Mutating a minibinder against probable prefoldin subunit 6

The target was probable prefoldin subunit 6 from Neoptera.

Target sequence: MEKEAAAMQKRLQSEVESYQSAQKDFQKLVQQRQILIGQLNENECVMDELNLLKADNKVYKLYGPVLVKDLEESRQNVGKRMEYIKKEVDRTNNNL

Starting binder sequence: SPENSVVFSVPAGADVFIIFQERPDGTLGPPRILVLPSDSPERIVYRLWLDEDGEPRVREIDPADAQ

Folding the sequences together gives this model.
């Protein structure tokens, strides 16, 4: 009787600890997702700016001490980052 | 001169795009700088200018030299 109640109480404590751990993991995933969404929004803003450029615009990307001229390469670079970030956001959706 | 040189600061590890509008005579107008910031609190200061051939050049500089 007392041994059965103590075993039940210990089991409940273990279940509470498991729930608290899962809640912390969920909060970390939500935070990671919000960071990724913020990064996606920043990349979308830059892509929008690059897409508004006209033929008389010259675009350079900074690679350390070097500037590389290529508008299409710059668009592809931003686009690949957006695709990667979208996939990571989708992964967090599957884990939530 | 200020027209030939621009100093700017970005977070370390940021992606930086520099955009010029080409004038009808083939010279480059003033730059516009687009930044995809990083999480780094550290900043890098660059000087951007047009060389004698009208090509853009960049160099990291000491923040004290930016004053």
């Amino acid at each position: 009787m007392e041994k059965e109640a103590a075993a039940m109480q210990k089991r409940l404590q273990s279940e509470v600890e498991s729930y608290q751990s899962a809640q912390k993991d969920f909060q970390k995933l939500v935070q990671q997702r919000q960071i990724l969404i913020g990064q996606l929004n920043e990349n979308e803003c830059v892509m929008d700016e690059l897409n508004l450029l006209k033929a008389d615009n010259k675009v350079y990307k900074l690679y350390g001490p070097v500037l590389v001229k290529d508008l299409e390469e710059s668009r592809q670079n931003v686009g690949k980052r957006m695709e990667y970030i979208k996939k990571e956001v989708d992964r967090t959706n599957n884990n939530l | 001169s200020p027209e030939n040189s621009v100093v700017f600061s970005v977070p370390a590890g940021a992606d930086v795009f520099i955009i010029f509008q080409e004038r009808p005579d083939g010279t480059l107008g003033p730059p516009r700088i687009l930044v995809l910031p990083s999480d780094s609190p550290e900043r890098i200061v660059y000087r951007l200018w047009l060389d004698e051939d009208g090509e853009p050049r960049v160099r990291e500089i000491d923040p004290a030299d930016a004053q």

All structures and effects on binding were computed, not measured.

The first variant carried Phe20Lys in the binder's second strand, where phenylalanine lay against target Tyr60 and shared a backbone hydrogen bond with target Lys58. It ranked worse than the starting design, which remained the baseline. Lysine kept both contacts, but binder Gln21 and Glu22 lost their hydrogen bonds to target Asp56. A flexible cation probably suited the tyrosine less than an aromatic ring did.

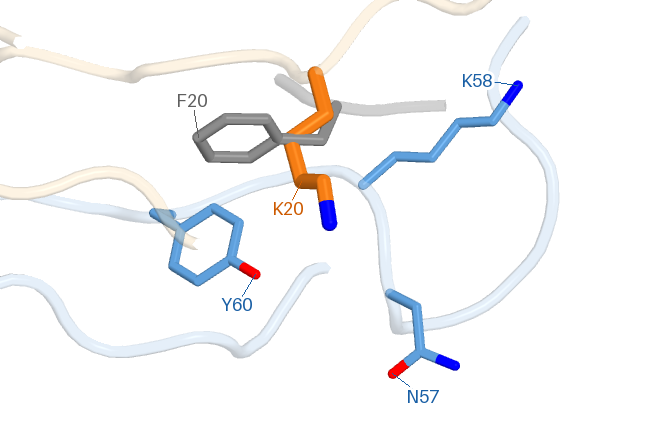
Phe20Lys near target Lys58 and Tyr60, with the old side chain gray, the new one orange and target residues blue. In every panel, a dashed line is a polar contact in that particular model; the text goes by what most predictions agree on, which may be fewer bonds.

Glu22Asp shortened a loop residue that formed a salt bridge with target Lys58 and a backbone hydrogen bond with target Asp56. The mutation was predicted to be neutral and was not kept. Aspartate preserved both interactions, suggesting that either acid could serve.

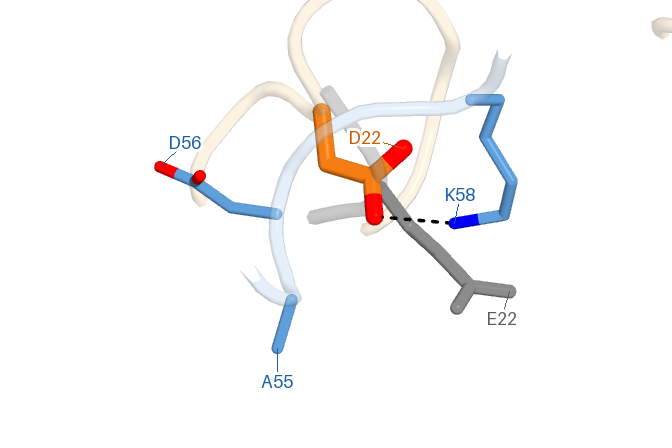
Glu22Asp with target Asp56 and Lys58.

Ile18Trp enlarged a second-strand residue that touched target Leu67 and paired with the backbone of target Tyr60. Computed binding went down. Tryptophan retained these contacts, while binder Val58 lost touch with target Pro65, so the bulky ring may have disturbed nearby packing.

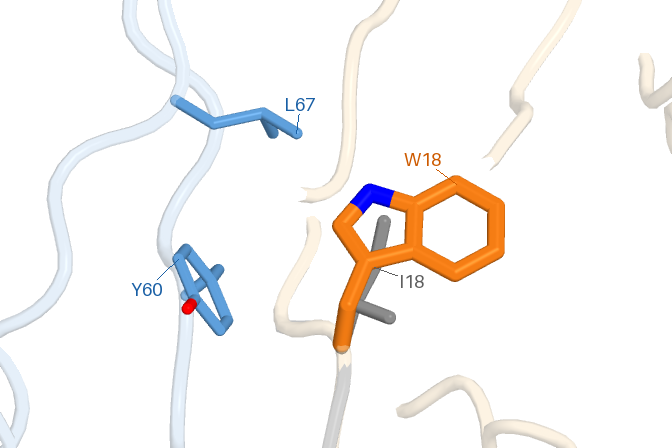
Ile18Trp beside target Tyr60 and Leu67.

Ile18Leu + Leu36Ile + Pro37Asn revisited that position and altered the end of the third strand, where Leu36 met helical target residues Glu42, Asn43 and Val46, and the following Pro37 met Glu42. This variant ranked higher and became the baseline. Leu18 kept the old contacts, Ile36 touched target Asn43 and Val46, and Asn37 hydrogen-bonded to Asn43 and rested against target Arg81. The new amide plausibly suited this polar patch, although no mutation was tested alone. Binder Glu55 also gained a hydrogen bond to target Tyr60, but it had done so in both lower-ranking variants too.

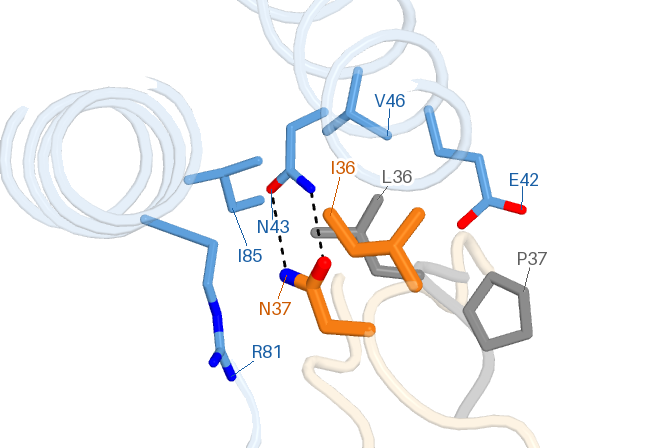
Leu36Ile + Pro37Asn among target Glu42, Asn43, Val46 and Arg81.

Glu22Lys + Arg32Phe + Ile36Ala replaced the salt-bridge partners of target Lys58 and Glu49, along with the side chain covering target Asn43 and Val46. The combination was predicted to be deleterious. Lys22 put like charges together at target Lys58, Phe32 touched Glu49 without pairing its charge, and Ala36 reached only target Glu42. Any of these could have contributed.

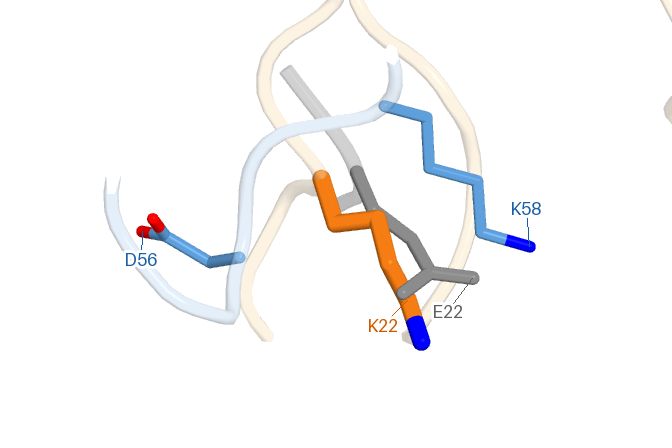
Glu22Lys with target Asp56 and Lys58.

Val16Gln changed a second-strand residue that contacted target Leu62 through both packing and a backbone hydrogen bond. It ranked lower than the baseline. Both contacts survived, though binder Asp15 lost its salt bridge to target Arg81. A polar amide was probably a poorer neighbor for leucine.

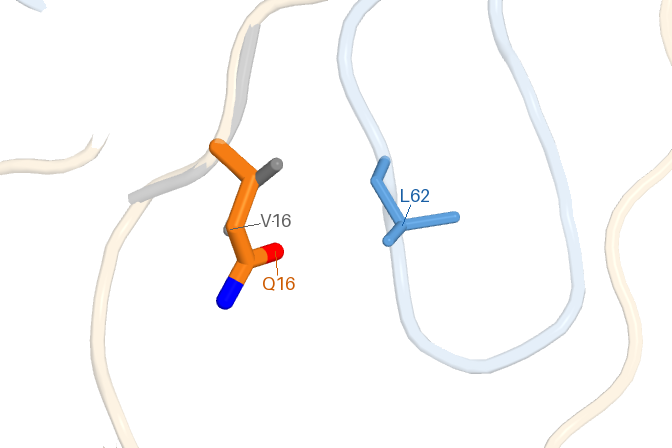
Val16Gln beside target Leu62.

Next came Asp15Met + Phe17Lys + Leu34Ile. Asp15 had formed salt bridges with target Lys61 and Arg81, Phe17 had sat among target Val46, Lys61, Ser74 and Val78, and third-strand Leu34 had touched target Val46 and Glu49. Computed binding fell sharply, and the binder could not be placed reliably. Removing an acid and putting a cation in a partly hydrophobic pocket were both plausible causes.

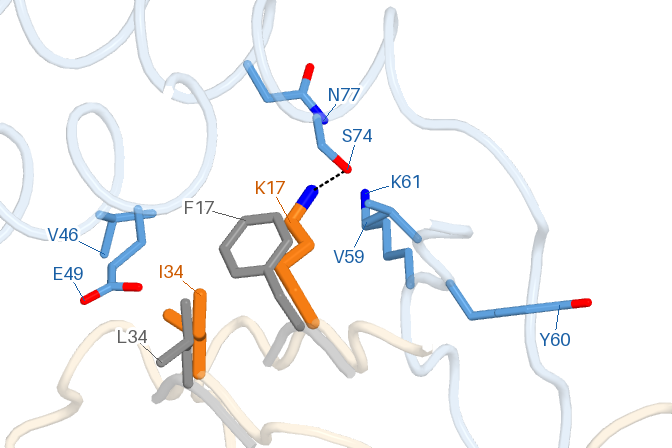
Phe17Lys + Leu34Ile with target Val46, Glu49, Lys61 and Ser74.

Val16Asn tried a shorter amide in place of the valine against target Leu62. This was predicted to diminish binding. The backbone bond held, and binder Phe8 and Tyr46 even gained contacts with target Leu62 and Gly64, respectively. Taken with the glutamine result, this suggested a preference for a nonpolar side chain.

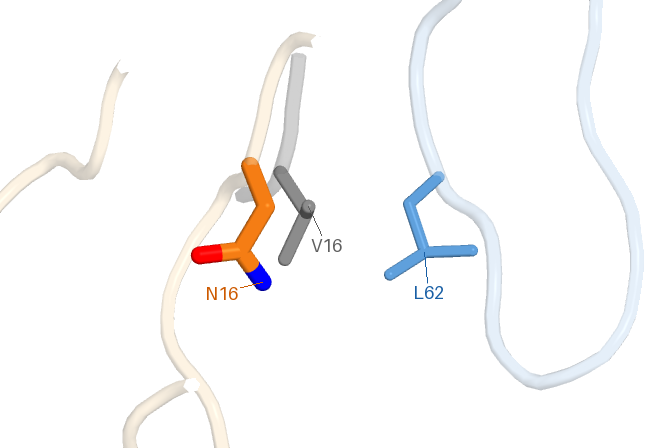
Val16Asn beside target Leu62.

Leu18Met + Gln21Tyr + Glu55Lys altered the contact with target Leu67 and the residues hydrogen-bonded to target Asp56 and Tyr60. The ranking was essentially unchanged, and the baseline stayed. Met18 still touched Leu67, Tyr21 leaned on Asp56, and Lys55 had no lasting partner. Unless the effects cancelled, neither lost hydrogen bond was essential.

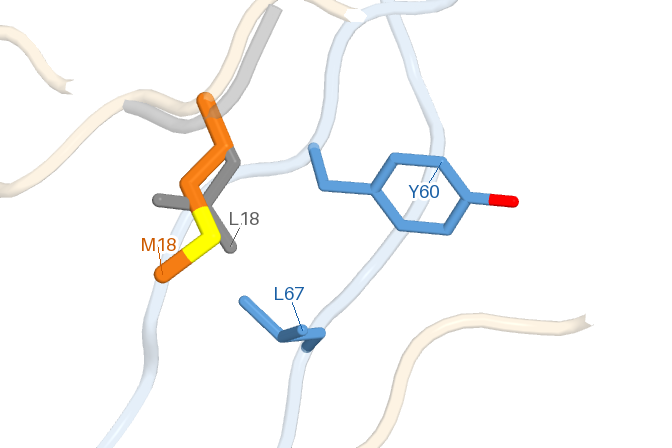
Leu18Met near target Tyr60 and Leu67.

Asp15Glu + Phe17Ile + Asn37Asp changed the acid paired with target Lys61 and Arg81, the ring in the pocket, and the amide bonded to target Asn43. The variant ranked worse. Glu15 kept both salt bridges, but Ile17 touched only target Leu50 and Ser74, and Asp37 merely grazed target Glu42. A poorly filled pocket or the missing Asn43 bond seemed likelier causes than the longer acid.

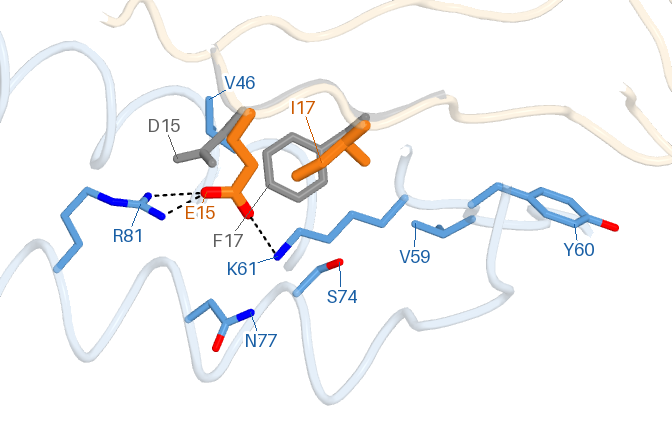
Phe17Ile + Asp15Glu with target Val46, Lys61, Ser74 and Arg81.

Phe17Tyr added a hydroxyl to the ring lying among target Val46, Lys61, Ser74 and Val78. It was predicted to be neutral and was not adopted. Tyrosine kept the same neighbors, so the hydroxyl appeared to be tolerated without adding anything.

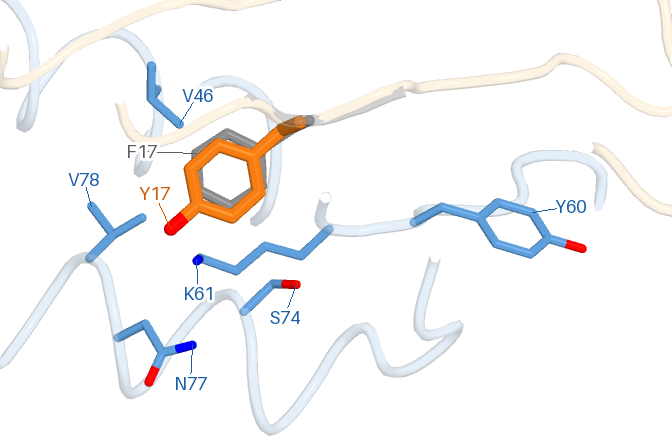
Phe17Tyr among target Val46, Lys61, Ser74 and Val78.

Asp15Arg + Phe20Leu + Tyr46Lys replaced the acid facing target Lys61 and Arg81, the ring against target Tyr60, and a fourth-strand tyrosine touching target Leu62. This ranked far lower. Arg15 hydrogen-bonded to target Asn77 but brought positive charge close to Lys61. Leu20 and Lys46 kept their partners, and Lys46 bonded to the backbone of target Gly64, yet the binder's hydrogen bonds to target Asp56 and Leu18's contact with target Leu67 disappeared. Repulsion may have combined with looser strand pairing.

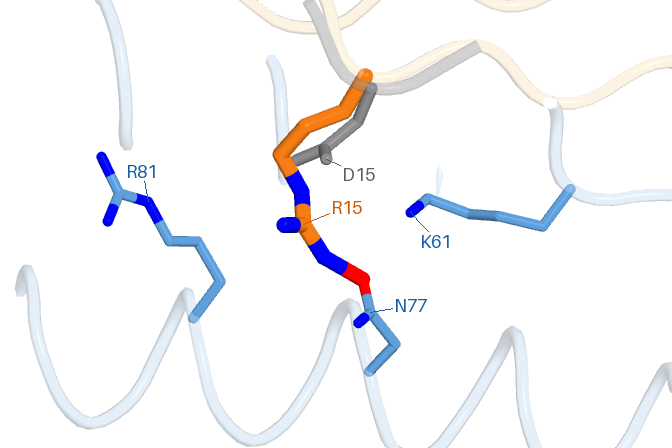
Asp15Arg near target Lys61, Asn77 and Arg81.

Ile19Val trimmed a second-strand side chain that touched target Leu53. Computed binding hardly moved, and isoleucine was retained. Valine still reached Leu53, apparently making the extra carbon dispensable.

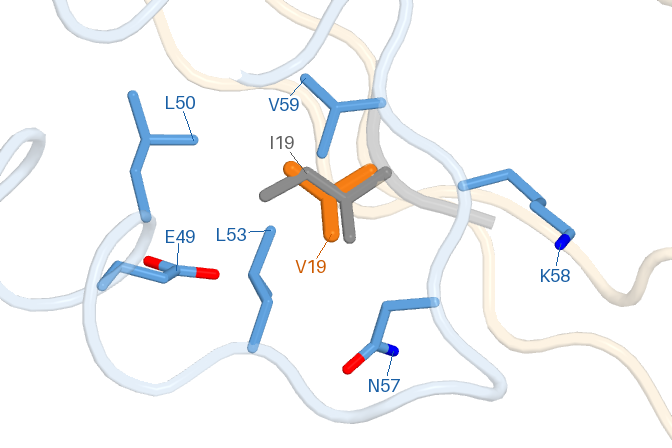
Ile19Val near target Glu49, Leu53 and Val59.

Asp15Tyr + Phe17Ser + Arg32Asn exchanged the pocket ring and the residues forming salt bridges with target Lys61, Arg81 and Glu49. The set was predicted to be strongly deleterious. No dependable binding arrangement emerged, so the likely costs of an emptied pocket and lost charge pairs could not be separated.

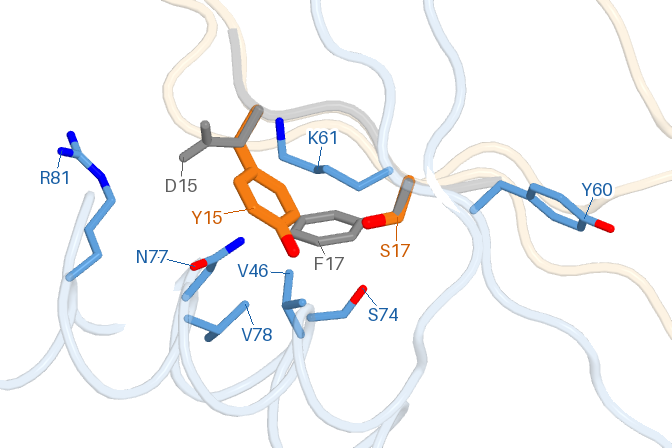
Asp15Tyr + Phe17Ser with target Val46, Lys61, Val78 and Arg81.

Tyr46Gly + Leu48Arg + Arg57Gln lay in the fourth and fifth strands, where Tyr46 touched target Leu62 and the other two only brushed target Leu67. Computed binding declined. Gly46 and Arg48 made no persistent contact, Gln57 remained marginal, and binder Pro56 lost Leu67. The hydrophobic patch was probably less well covered, and glycine may also have loosened the binder's sheet.

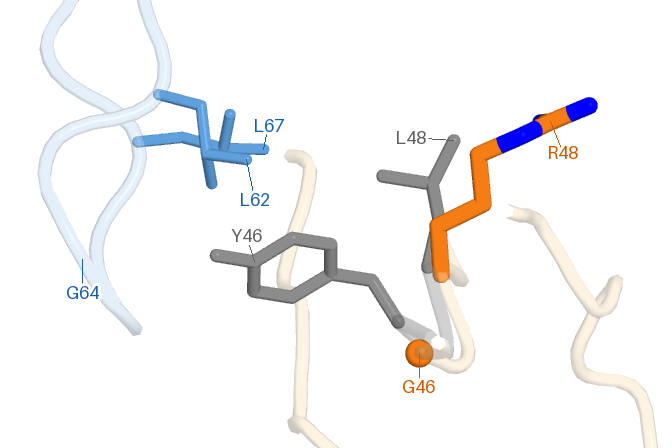
Tyr46Gly + Leu48Arg near target Leu62, Gly64 and Leu67.

Leu34Arg changed the third-strand leucine resting against target Val46 and Glu49. It was predicted to boost binding and became the new baseline. Arginine gave up the Val46 contact and formed a salt bridge with Glu49, alongside binder Arg32. Pairing that acid was presumably worth more than the lost hydrophobic contact.

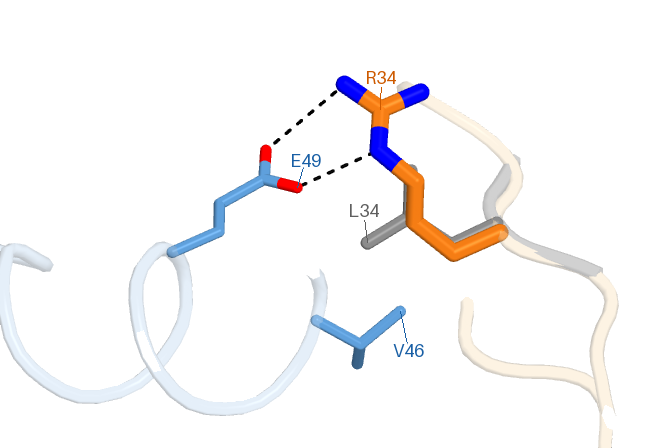
Leu34Arg with target Val46 and Glu49.

Glu22Arg + Arg34Ile + Glu60Arg altered the salt-bridge partners of target Lys58 and Glu49, plus a fifth-strand residue with no regular contact. The variant ranked worse. Arg22 sat near the like-charged Lys58, Ile34 touched target Val46 instead of Glu49, and Arg60 stayed unengaged. The two lost charge pairs offered the simplest explanation.

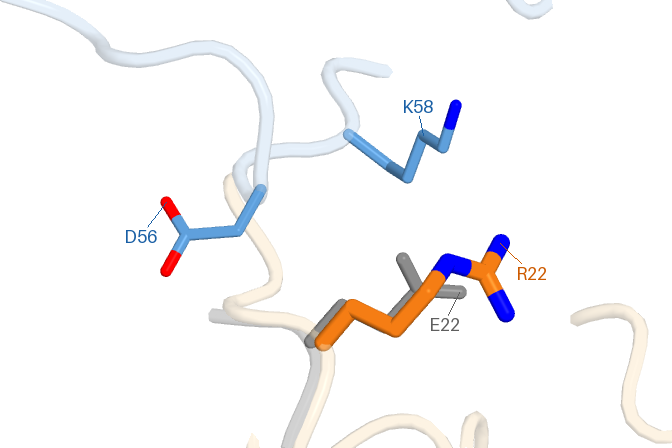
Glu22Arg with target Asp56 and Lys58.

Phe17Trp + Ile19Ser + Phe20Leu changed the pocket ring, the isoleucine touching target Glu49 and Leu53, and the ring against target Tyr60. It was predicted to diminish binding greatly, and the binder's position became uncertain. Tryptophan may have crowded the pocket while the smaller residues weakened packing, but there were no reliable contacts to confirm this.

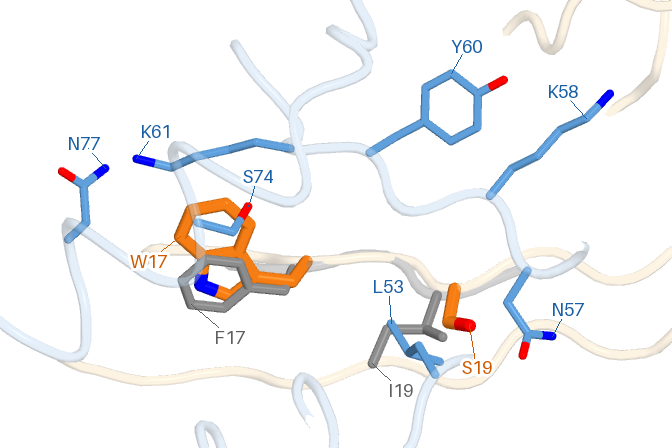
Phe17Trp + Ile19Ser with target Leu53, Lys61 and Ser74.

Ile36Gln + Tyr46Val + Glu55Met replaced residues contacting the target helix at Glu42, Asn43 and Val46, and the target strand at Leu62 and Tyr60. Computed binding went down steeply. Gln36 kept its neighbors and added a hydrogen bond to Asn43, but binder Val46 lost target Leu62 and Met55 scarcely reached Tyr60. The uncovered leucine may have mattered, though the contacts did not fully explain so large a drop.

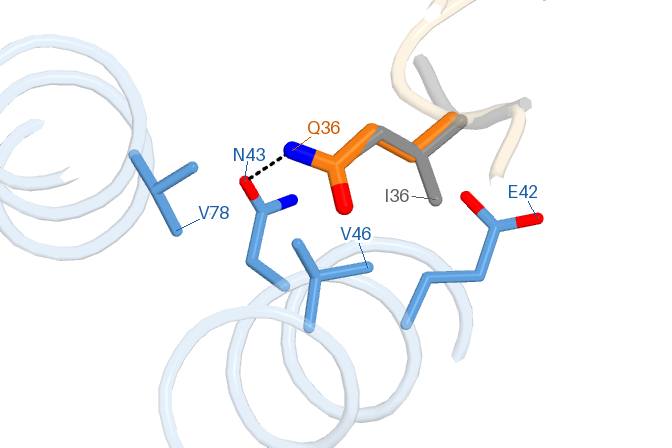
Ile36Gln near target Glu42, Asn43 and Val46.

The best design overall carried Ile18Leu + Leu34Arg + Leu36Ile + Pro37Asn. It ranked far better than the start, with a confidently predicted interface.

Final binder sequence: SPENSVVFSVPAGADVFLIFQERPDGTLGPPRIRVINSDSPERIVYRLWLDEDGEPRVREIDPADAQ

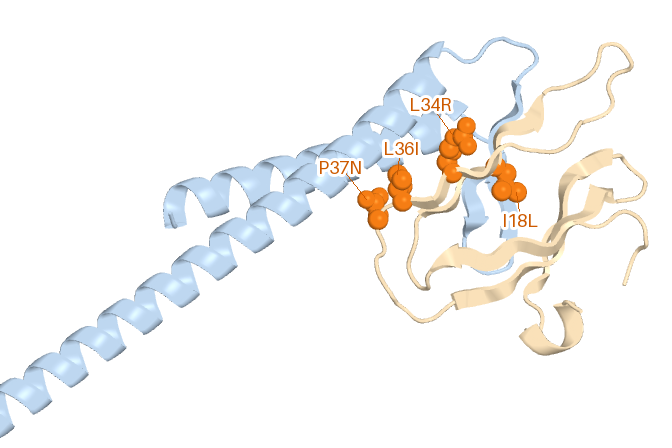
The final complex, with the target pale blue, the binder pale orange and side chains that differ from the start as orange spheres.

For this target, the predictions favored a binder strand whose positions 16, 18, 20 and 22 paired with the backbone of target Leu62, Tyr60, Lys58 and Asp56. Along it, they favored valine at 16, a medium-sized hydrophobic residue at 18, phenylalanine or tyrosine in the pocket at 17, isoleucine or valine at 19, and phenylalanine at 20. Binder Tyr46, Pro56 and Val58 completed the cover over target Leu62 and Leu67, while Ile36 and Asn37 met the helix around target Asn43.

The preferred charges complemented the target's: acids at binder 15 and 22 facing target Lys61 and Lys58, and arginines at 32 and 34 facing target Glu49. Only Arg34 was shown to improve the ranking by itself. The predictions argued against polar amides at 16, tryptophan at 18 and lysine at 20. From combined mutations, and so less certainly, they also disfavored positive charge at 15 or 22, nonaromatic residues at 17 and small residues at 46.